Mutating a minibinder against ATP synthase subunit delta

The starting design was a 65-residue minibinder that laid its second helix across a helical surface of its target, ATP synthase subunit delta from a Pyrinomonadaceae bacterium. All structures and binding effects described here came from computation, not measurement.

The target sequence, which may be one domain of the protein: MSVETVARRYANALADIAVGSGNPAPVQKELKTWEQMLEVNHDLRQVFHNPSIPQDSKEKVLESLISKASPSATTANFLRVLLKNKRLTELGSINQRFDSVLDERGGVISAKVISARPLTDEEINDLRANLIKITSGKEIKLKFEIDESLIGGAITRVGSTVYDGSVKTQLKLLKEEMIKS

The starting binder: QSYSKEYWERMKRLYEKLKEEYEKIYEERRRERGEDDEDEEELEEEVDDEFEEEWIKLLIFNIPQ

Here is the predicted structure of the unmutated complex.
């Protein structure tokens, strides 16, 4: 079963619970902390990854960590289910999908901006303002990546739509779409 | 107490009951769409996702503290 399929199923299930309880933010923050803990602690990560370690021993380790960290009941139970189903080592991909699912349900549109150099604050503000106009006022979450192989300008991905070119070209294309509305 | 034999027997029965319900849902949706081979794989994965998501939620709600 693919990592993407696992992440989709667990993230959707968790989002249903966390949104249904009224506030997903504490669960989201807690799980990011757990992901970071596992990332920096190699020995602990090996405990959960190593198939030669008995499941009961892995469960005892997790329960000790939960007792110490005292996460919310939802987070604790989610971690227990992940370990039971041998998916705790996939927490990073699950968290990434969970973030996206929560954004989509909250009406937040994610746009990935790939540029050769960091954009200036003015360029970022202009891009955000134009994206808000295109998306009919939805909140925009910008994710920035540097790709030094780009000669210049930026690539912006919004869902399946790609705006390739300079900021000037992107503004021209946005203006033309506004005239059509 | 957390993982009693009775707990696991109950969860096994819940899994089987949920699986039977989603097999009925799959058959109902398949009949509504007819016999199109391209749609059948997408329908099966869609129903499998729904089943597994519901099962994961049941596990989360029923795991002892």
């Amino acid at each position: 079963m693919s990592v993407e399929t696992v992440a989709r199923r667990y993230a959707n299930a968790l989002a249903d619970i966390a949104v249904g309880s009224g506030n997903p933010a504490p669960v989201q923050k807690e799980l990011k902390t757990w992901e970071q803990m596992l990332e920096v602690n190699h020995d602990l990560r090996q405990v959960f990854h190593n198939p030669s370690i008995p499941q009961d021993s892995k469960e005892k380790v997790l329960e000790s960590l939960i007792s110490k960290a005292s996460p919310s009941a939802t987070t604790a139970n989610f971690l227990r289910v992940l370990l039971k189903n041998k998916r705790l080592t996939e927490l990073g991909s699950i968290n990434q999908r969970f973030d996206s699912v929560l954004d989509e349900r909250g009406g937040v549109i994610s746009a990935k901006v790939i540029s050769a150099r960091p954009l200036t604050d003015e360029e970022i503000n202009d891009l955000r303002a134009n994206l808000i106009k295109i998306t009919s006022g939805k909140e925009i979450k910008l994710k920035f990546e540097i790709d030094e192989s780009l000669i210049g300008g930026a690539i912006t991905r919004v869902g399946s739509t790609v705006y390739d070119g300079s900021v000037k070209t992107q503004l021209k294309l946005l203006k033309e779409e506004m005239i059509k509305s | 107490q957390s993982y009693s034999k009775e707990y696991w027997e109950r969860m096994k029965r819940l899994y089987e009951k949920l699986k039977e319900e989603y097999e009925k849902i799959y058959e109902e949706r398949r009949r509504e769409r007819g016999e199109d081979d391209e749609d059948e794989e997408e329908l099966e994965e869609e129903v499998d996702d729904e089943f597994e998501e519901e099962w994961i939620k049941l596990l989360i709600f029923n795991i002892p503290q």

The binder's second helix began its contact with an acidic stretch. E45 formed a salt bridge with target R8, D49 paired with target R8 and R9, and E52 and E53 lay against target R9, with E53 also hydrogen bonding to target N12. Farther along, I56, L59, I60 and F61 covered a largely nonpolar patch made of target Y10, A13, I17, F78 and V81, while K57 formed a salt bridge with target D16. Binder I63, in the C-terminal loop, rested against target N77, R80 and V81, and W8 in the binder's first helix touched target K84.

Each variant was made from, and compared with, the best design so far, called the parent sequence. All mutations were in the binder.

The binder bearing Y3->N + L59->W was predicted to stick to the target far worse than the parent sequence. Y3, in the N-terminal loop, had only grazed target E59, and asparagine made no lasting contact. L59 had rested on target V81, and tryptophan kept that contact while extending to target K84 and N85. Reaching more of the target was therefore no guarantee of improvement, and the contacts did not show which mutation was responsible.

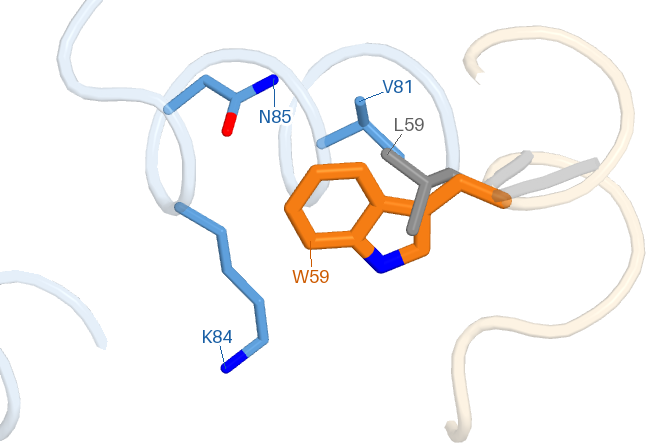
L59->W beside target V81, K84 and N85, with the old side chain in gray, the new one in orange and target residues in blue. Dashes in these pictures mark polar contacts in a single prediction; the description keeps to bonds found in a majority of the models.

The variant D48->P + Q65->K was computed to be a much looser binder than the parent sequence. D48 in the second helix had brushed target R9, and Q65 at the C-terminus had brushed target N77 and R80. The variant could not be placed reliably on the target. Proline lacks the backbone hydrogen that a helix needs for hydrogen bonding, so a distorted helix seemed a likelier cause than the loss of such light contacts.

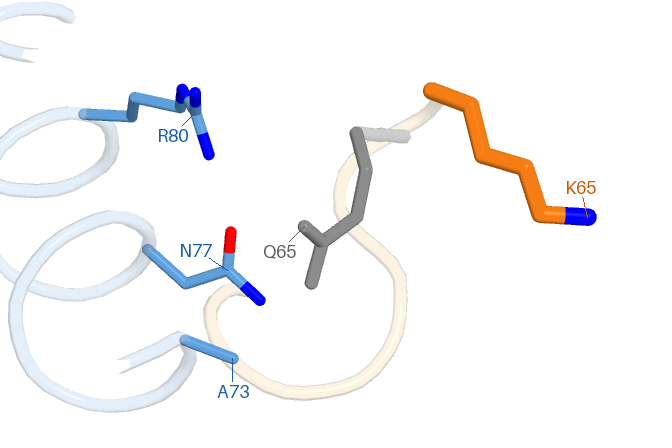
Q65->K with target A73, N77 and R80.

With D48->T + D49->Q, predicted affinity decreased sharply relative to the parent sequence. These mutations removed neighboring negative charges from the second helix, including the one through which D49 paired with target R8 and R9. No dependable binding position emerged. Glutamine can hydrogen bond to arginine but cannot balance its charge, which may explain the result, although threonine could also have weakened the helix.

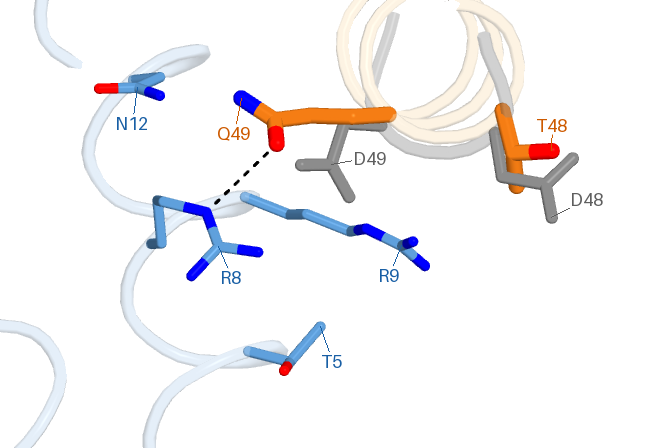
D48->T + D49->Q with target T5, R8, R9 and N12.

I60->L + Q65->R strongly destabilized the modelled complex. I60 had nestled among target I17, F78 and V81 and made a backbone hydrogen bond to target N77. Leucine touched the same residues, but the hydrogen bond was gone. Arginine at position 65 found no stable partner. Leucine is the same size as isoleucine but branches farther from the backbone, so shape may have mattered here, though its effect was not isolated.

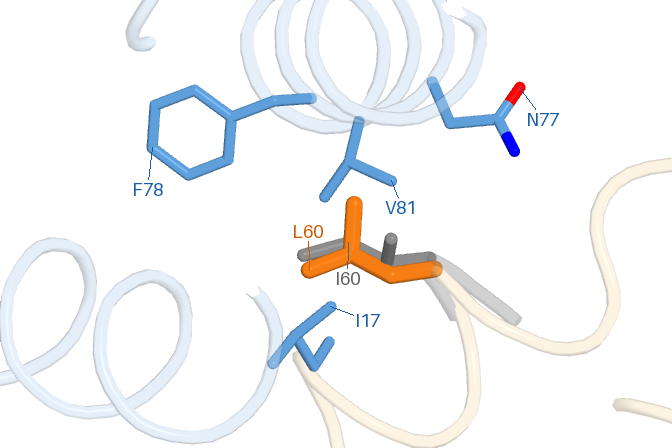
I60->L among target I17, N77, F78 and V81.

The pair E45->D + P64->F was predicted to underperform the parent sequence by a wide margin. E45 had reached from the second helix to target R8, while P64 in the tail had only skimmed target R80. The variant's placement was too uncertain to reveal new contacts. Aspartate kept the charge but may have been too short for the salt bridge, and replacing the rigid proline may have loosened the tail.

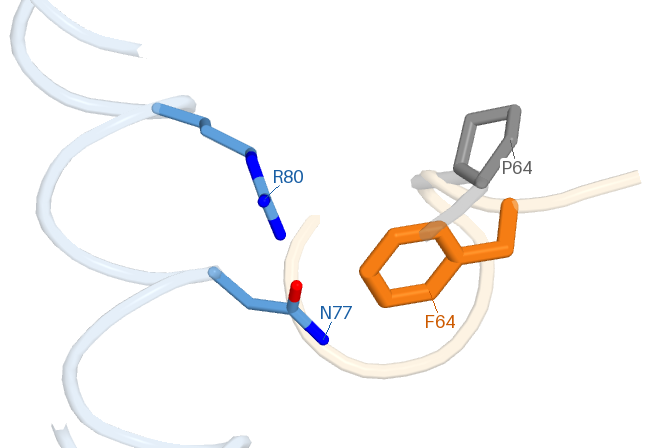
P64->F with target N77 and R80.

When E45->W + E53->Y was tried, binding dropped steeply, according to the model. E45 had paired with target R8, and E53 had lain against target R9 while hydrogen bonding to target N12. No convincing complex was found. Bulky, uncharged rings were probably poor substitutes for glutamates beside this positively charged part of the target.

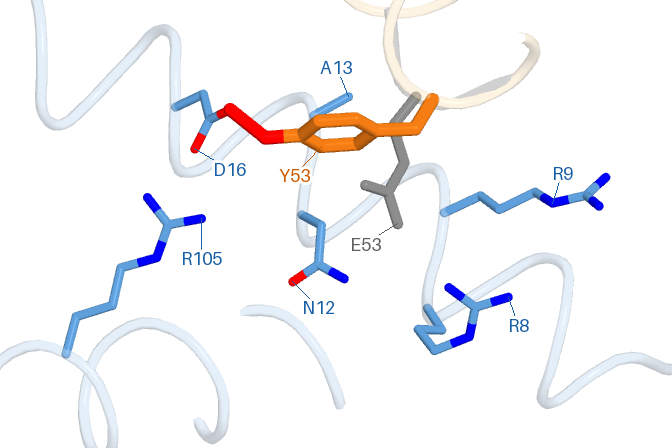
E53->Y with nearby target residues, including R8, R9, N12 and D16.

The binder bearing S2->I + I60->V was predicted to stick better than the parent sequence. S2 had made no lasting contact, whereas isoleucine lay against target E59, and the neighboring binder residue Y3 now settled against that glutamate too. Valine at position 60 preserved the contacts with target I17, F78 and V81, along with the backbone hydrogen bond to target N77. Valine branches next to the backbone, as isoleucine does and leucine does not, which may be why it fitted. The new contacts were at the N-terminus, but either mutation could have supplied the gain. Both were carried forward in the new parent sequence.

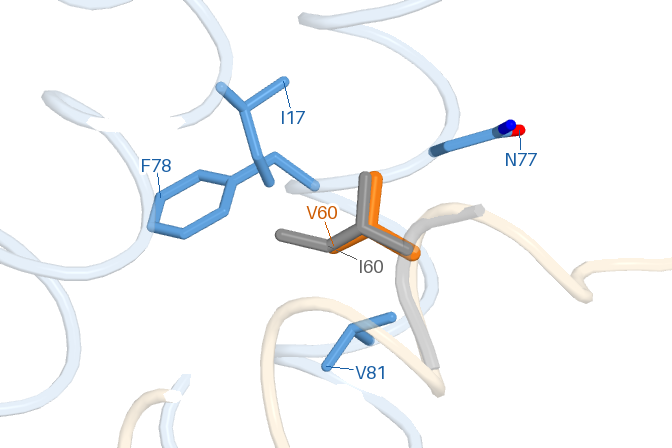
I60->V among target I17, N77, F78 and V81.

The variant D49->R + E53->D was expected to bind far more loosely than this parent sequence. Arginine put a positive charge where D49 had paired with target R8 and R9, and aspartate shortened the side chain that had reached target N12. The model gave no trustworthy arrangement of the two proteins. Repulsion between arginines was a plausible cause, perhaps compounded by the shorter reach at position 53.

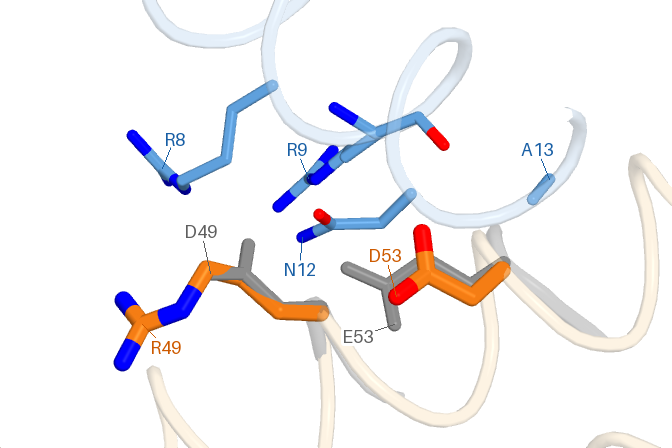
D49->R + E53->D, overlaid on the parent's pose, with target R8, R9, N12 and A13.

With Q1->S + L59->Q, predicted affinity increased relative to the parent sequence. Q1 had lacked a stable partner, but serine hydrogen bonded to target E59. Glutamine at position 59 kept leucine's contact with target V81 and added hydrogen bonds to target K84 and N85. Binder Y3 also gained a contact with target K84. Glutamine seemed suited to this border of the nonpolar patch, offering a carbon stem to the valine and an amide tip to the polar residues beyond it. The contributions of the two mutations could not be separated, and both joined the parent sequence.

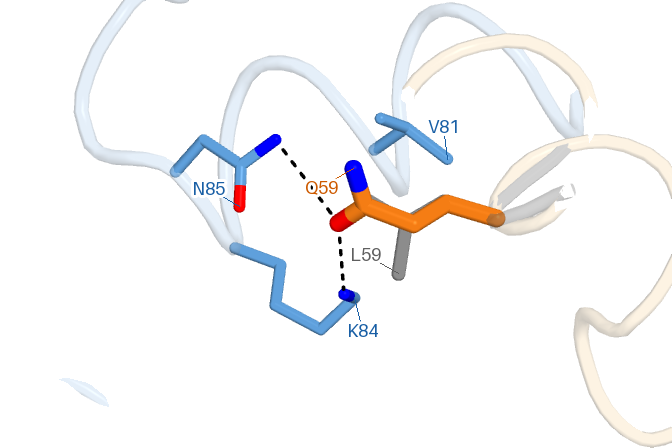
L59->Q with target V81, K84 and N85.

E53->D + Q59->A greatly destabilized the predicted complex. Alanine lacked the amide through which Q59 had bonded to target K84 and N85, and it offered little surface to target V81. Aspartate again shortened the side chain facing target N12. The binder had no well-defined position, possibly because its second helix had lost its hold in separate places at once.

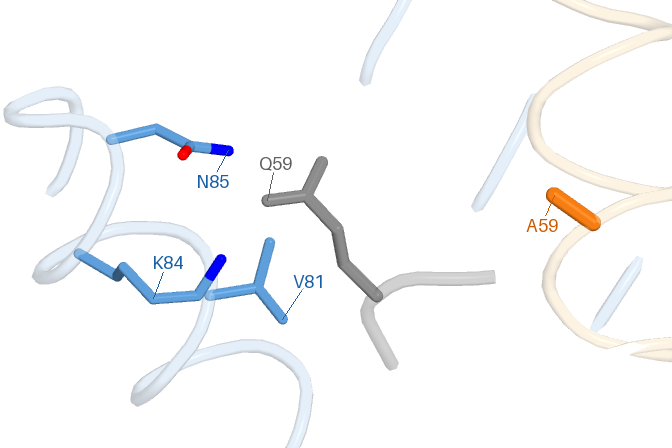
Q59->A, overlaid on the parent's pose, with target V81, K84 and N85.

The pair E45->L + I63->A fell far short of the parent sequence in the predictions. Leucine could not replace the salt bridge from E45 to target R8, and alanine removed most of the side chain that had rested on target N77, R80 and V81. New contacts could not be assigned reliably. Every replacement of E45 had fared badly, suggesting a need for both charge and length, although each came with a second mutation.

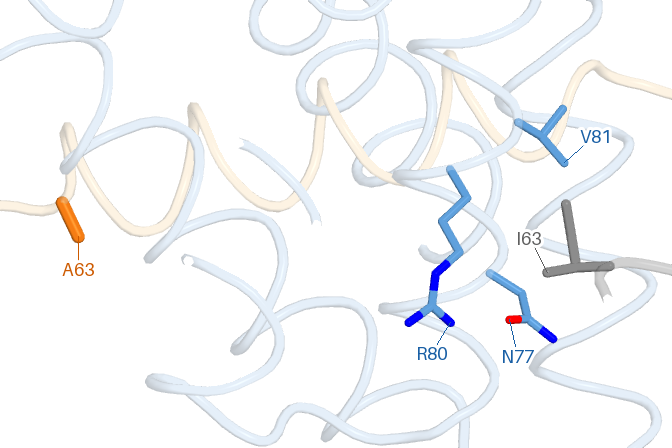
I63->A, overlaid on the parent's pose, with target N77, R80 and V81.

When I56->N + F61->M was tried, modelled binding dropped sharply. I56 had sat in the middle of the interface against target R9, Y10 and A13, and F61 had leaned on target I17. The variant found no clear seat on the target. Burying a polar amide in place of isoleucine was probably costly, and flexible methionine may have covered target I17 less well than the ring did.

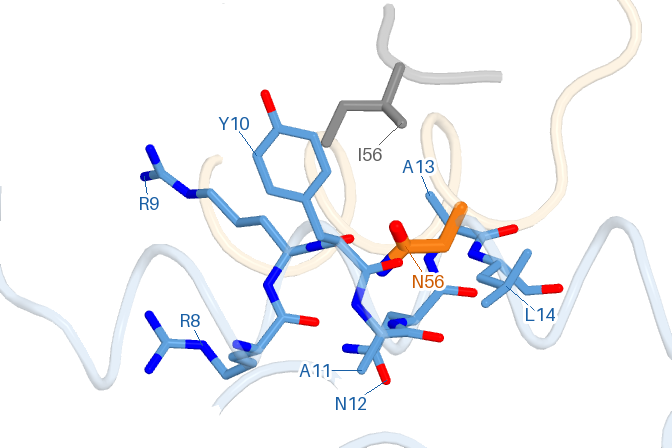
I56->N, overlaid on the parent's pose, with target R8 through L14.

The binder bearing E52->W + F61->W was predicted to stick much worse than the parent sequence. E52 had lain along target R9, and F61 against target I17. Where the tryptophans would sit remained uncertain, as did the whole complex. Their bulk may have crowded the interface, and the mutation at position 52 also removed a negative charge near the target's arginines.

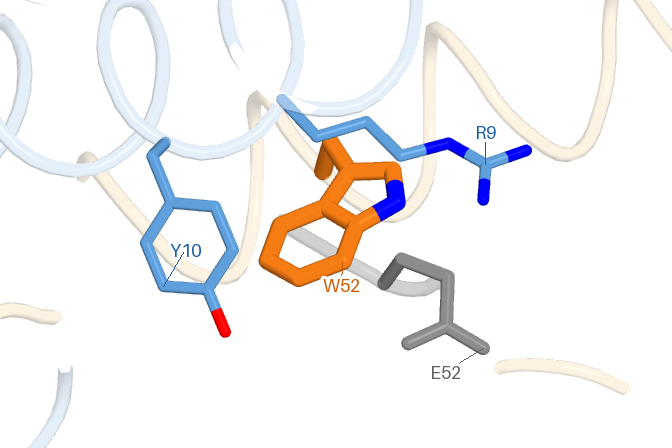
E52->W, overlaid on the parent's pose, with target R9 and Y10.

The variant K57->I + I63->Y was computed to bind far more loosely than the parent sequence. Isoleucine at position 57 still touched target A13, D16 and I17 but could not form lysine's salt bridge with D16. Tyrosine at position 63 did not hold the loop's contacts with target N77, R80 and V81. Elsewhere, binder Y3 came away from target E59 and K84. A close approach between the like charges of binder E54 and target D16 also disappeared, but any relief was apparently outweighed by the losses.

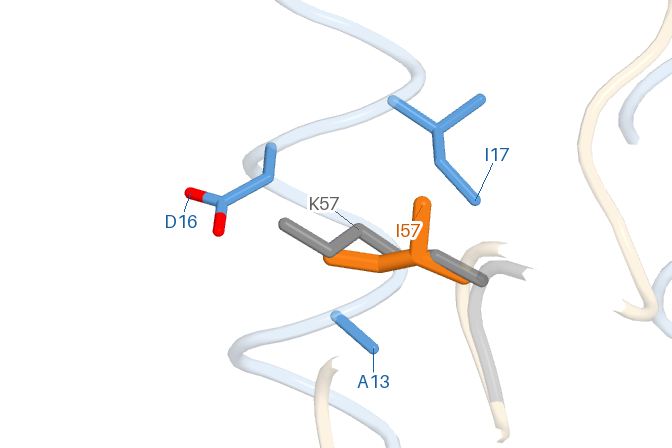
K57->I with target A13, D16 and I17.

With Y3->N + K57->P, predicted affinity decreased greatly. Asparagine removed the ring that had lain against target E59 and K84. Proline removed the charge that had paired with target D16 and probably disturbed the second helix beside its nonpolar contacts. No reliable bound structure was available to tell these effects apart.

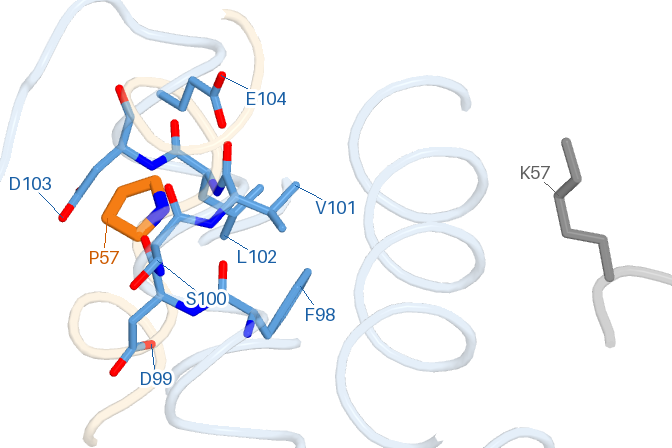
K57->P, overlaid on the parent's pose, with target F98 through E104.

Y3->R + I56->T severely destabilized the modelled complex. Arginine brought a positive charge to a position that had touched both target E59 and the positively charged target K84. Threonine kept isoleucine's branching but offered a smaller, more polar surface to target R9, Y10 and A13. The binder's placement was doubtful. As with asparagine earlier, the result suggested that position 56 needed a nonpolar side chain, though neither mutation there was tested alone.

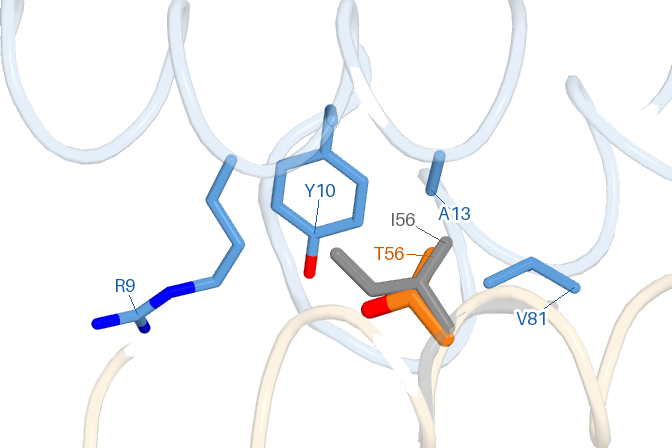
I56->T with target R9, Y10, A13 and V81.

The best design overall carried Q1->S + S2->I + L59->Q + I60->V. It was predicted to bind far better than the starting design, and its interface was modelled with confidence.

Its sequence: SIYSKEYWERMKRLYEKLKEEYEKIYEERRRERGEDDEDEEELEEEVDDEFEEEWIKLQVFNIPQ

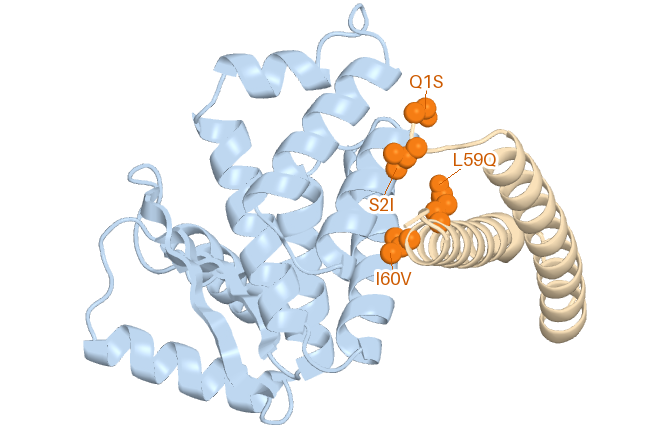
The whole final complex, with the target in pale blue, the binder in pale orange and the side chains that differ from the start as orange spheres.

Because mutations came in pairs, the preferences of single positions remained inferences. The predictions favored a binder helix that matched the target's chemistry along its length. Facing target R8, R9 and N12, they favored acidic residues: E45, D49, E52 and E53, with glutamate's full reach at 45 and 53. Over the nonpolar patch, they favored hydrophobic I56 and F61 and a side chain branched near the backbone at 60, valine in the best design, with I63 continuing the packing into the loop. At the edges, they favored K57 opposite target D16 and Q59 bonding to target K84 and N85. Binder S1 and Y3 added a hold on target E59, while Y3 and W8 lay against target K84.

The predictions disfavored proline in the binding helix, neutralized or reversed charges facing the target's arginines, and polar residues at position 56. They also went against variants that trimmed position 59 or 63 to alanine or brought larger aromatic rings into the interface. What they rewarded was keeping the central packing and salt bridges intact while adding modest, chemically matched contacts around them.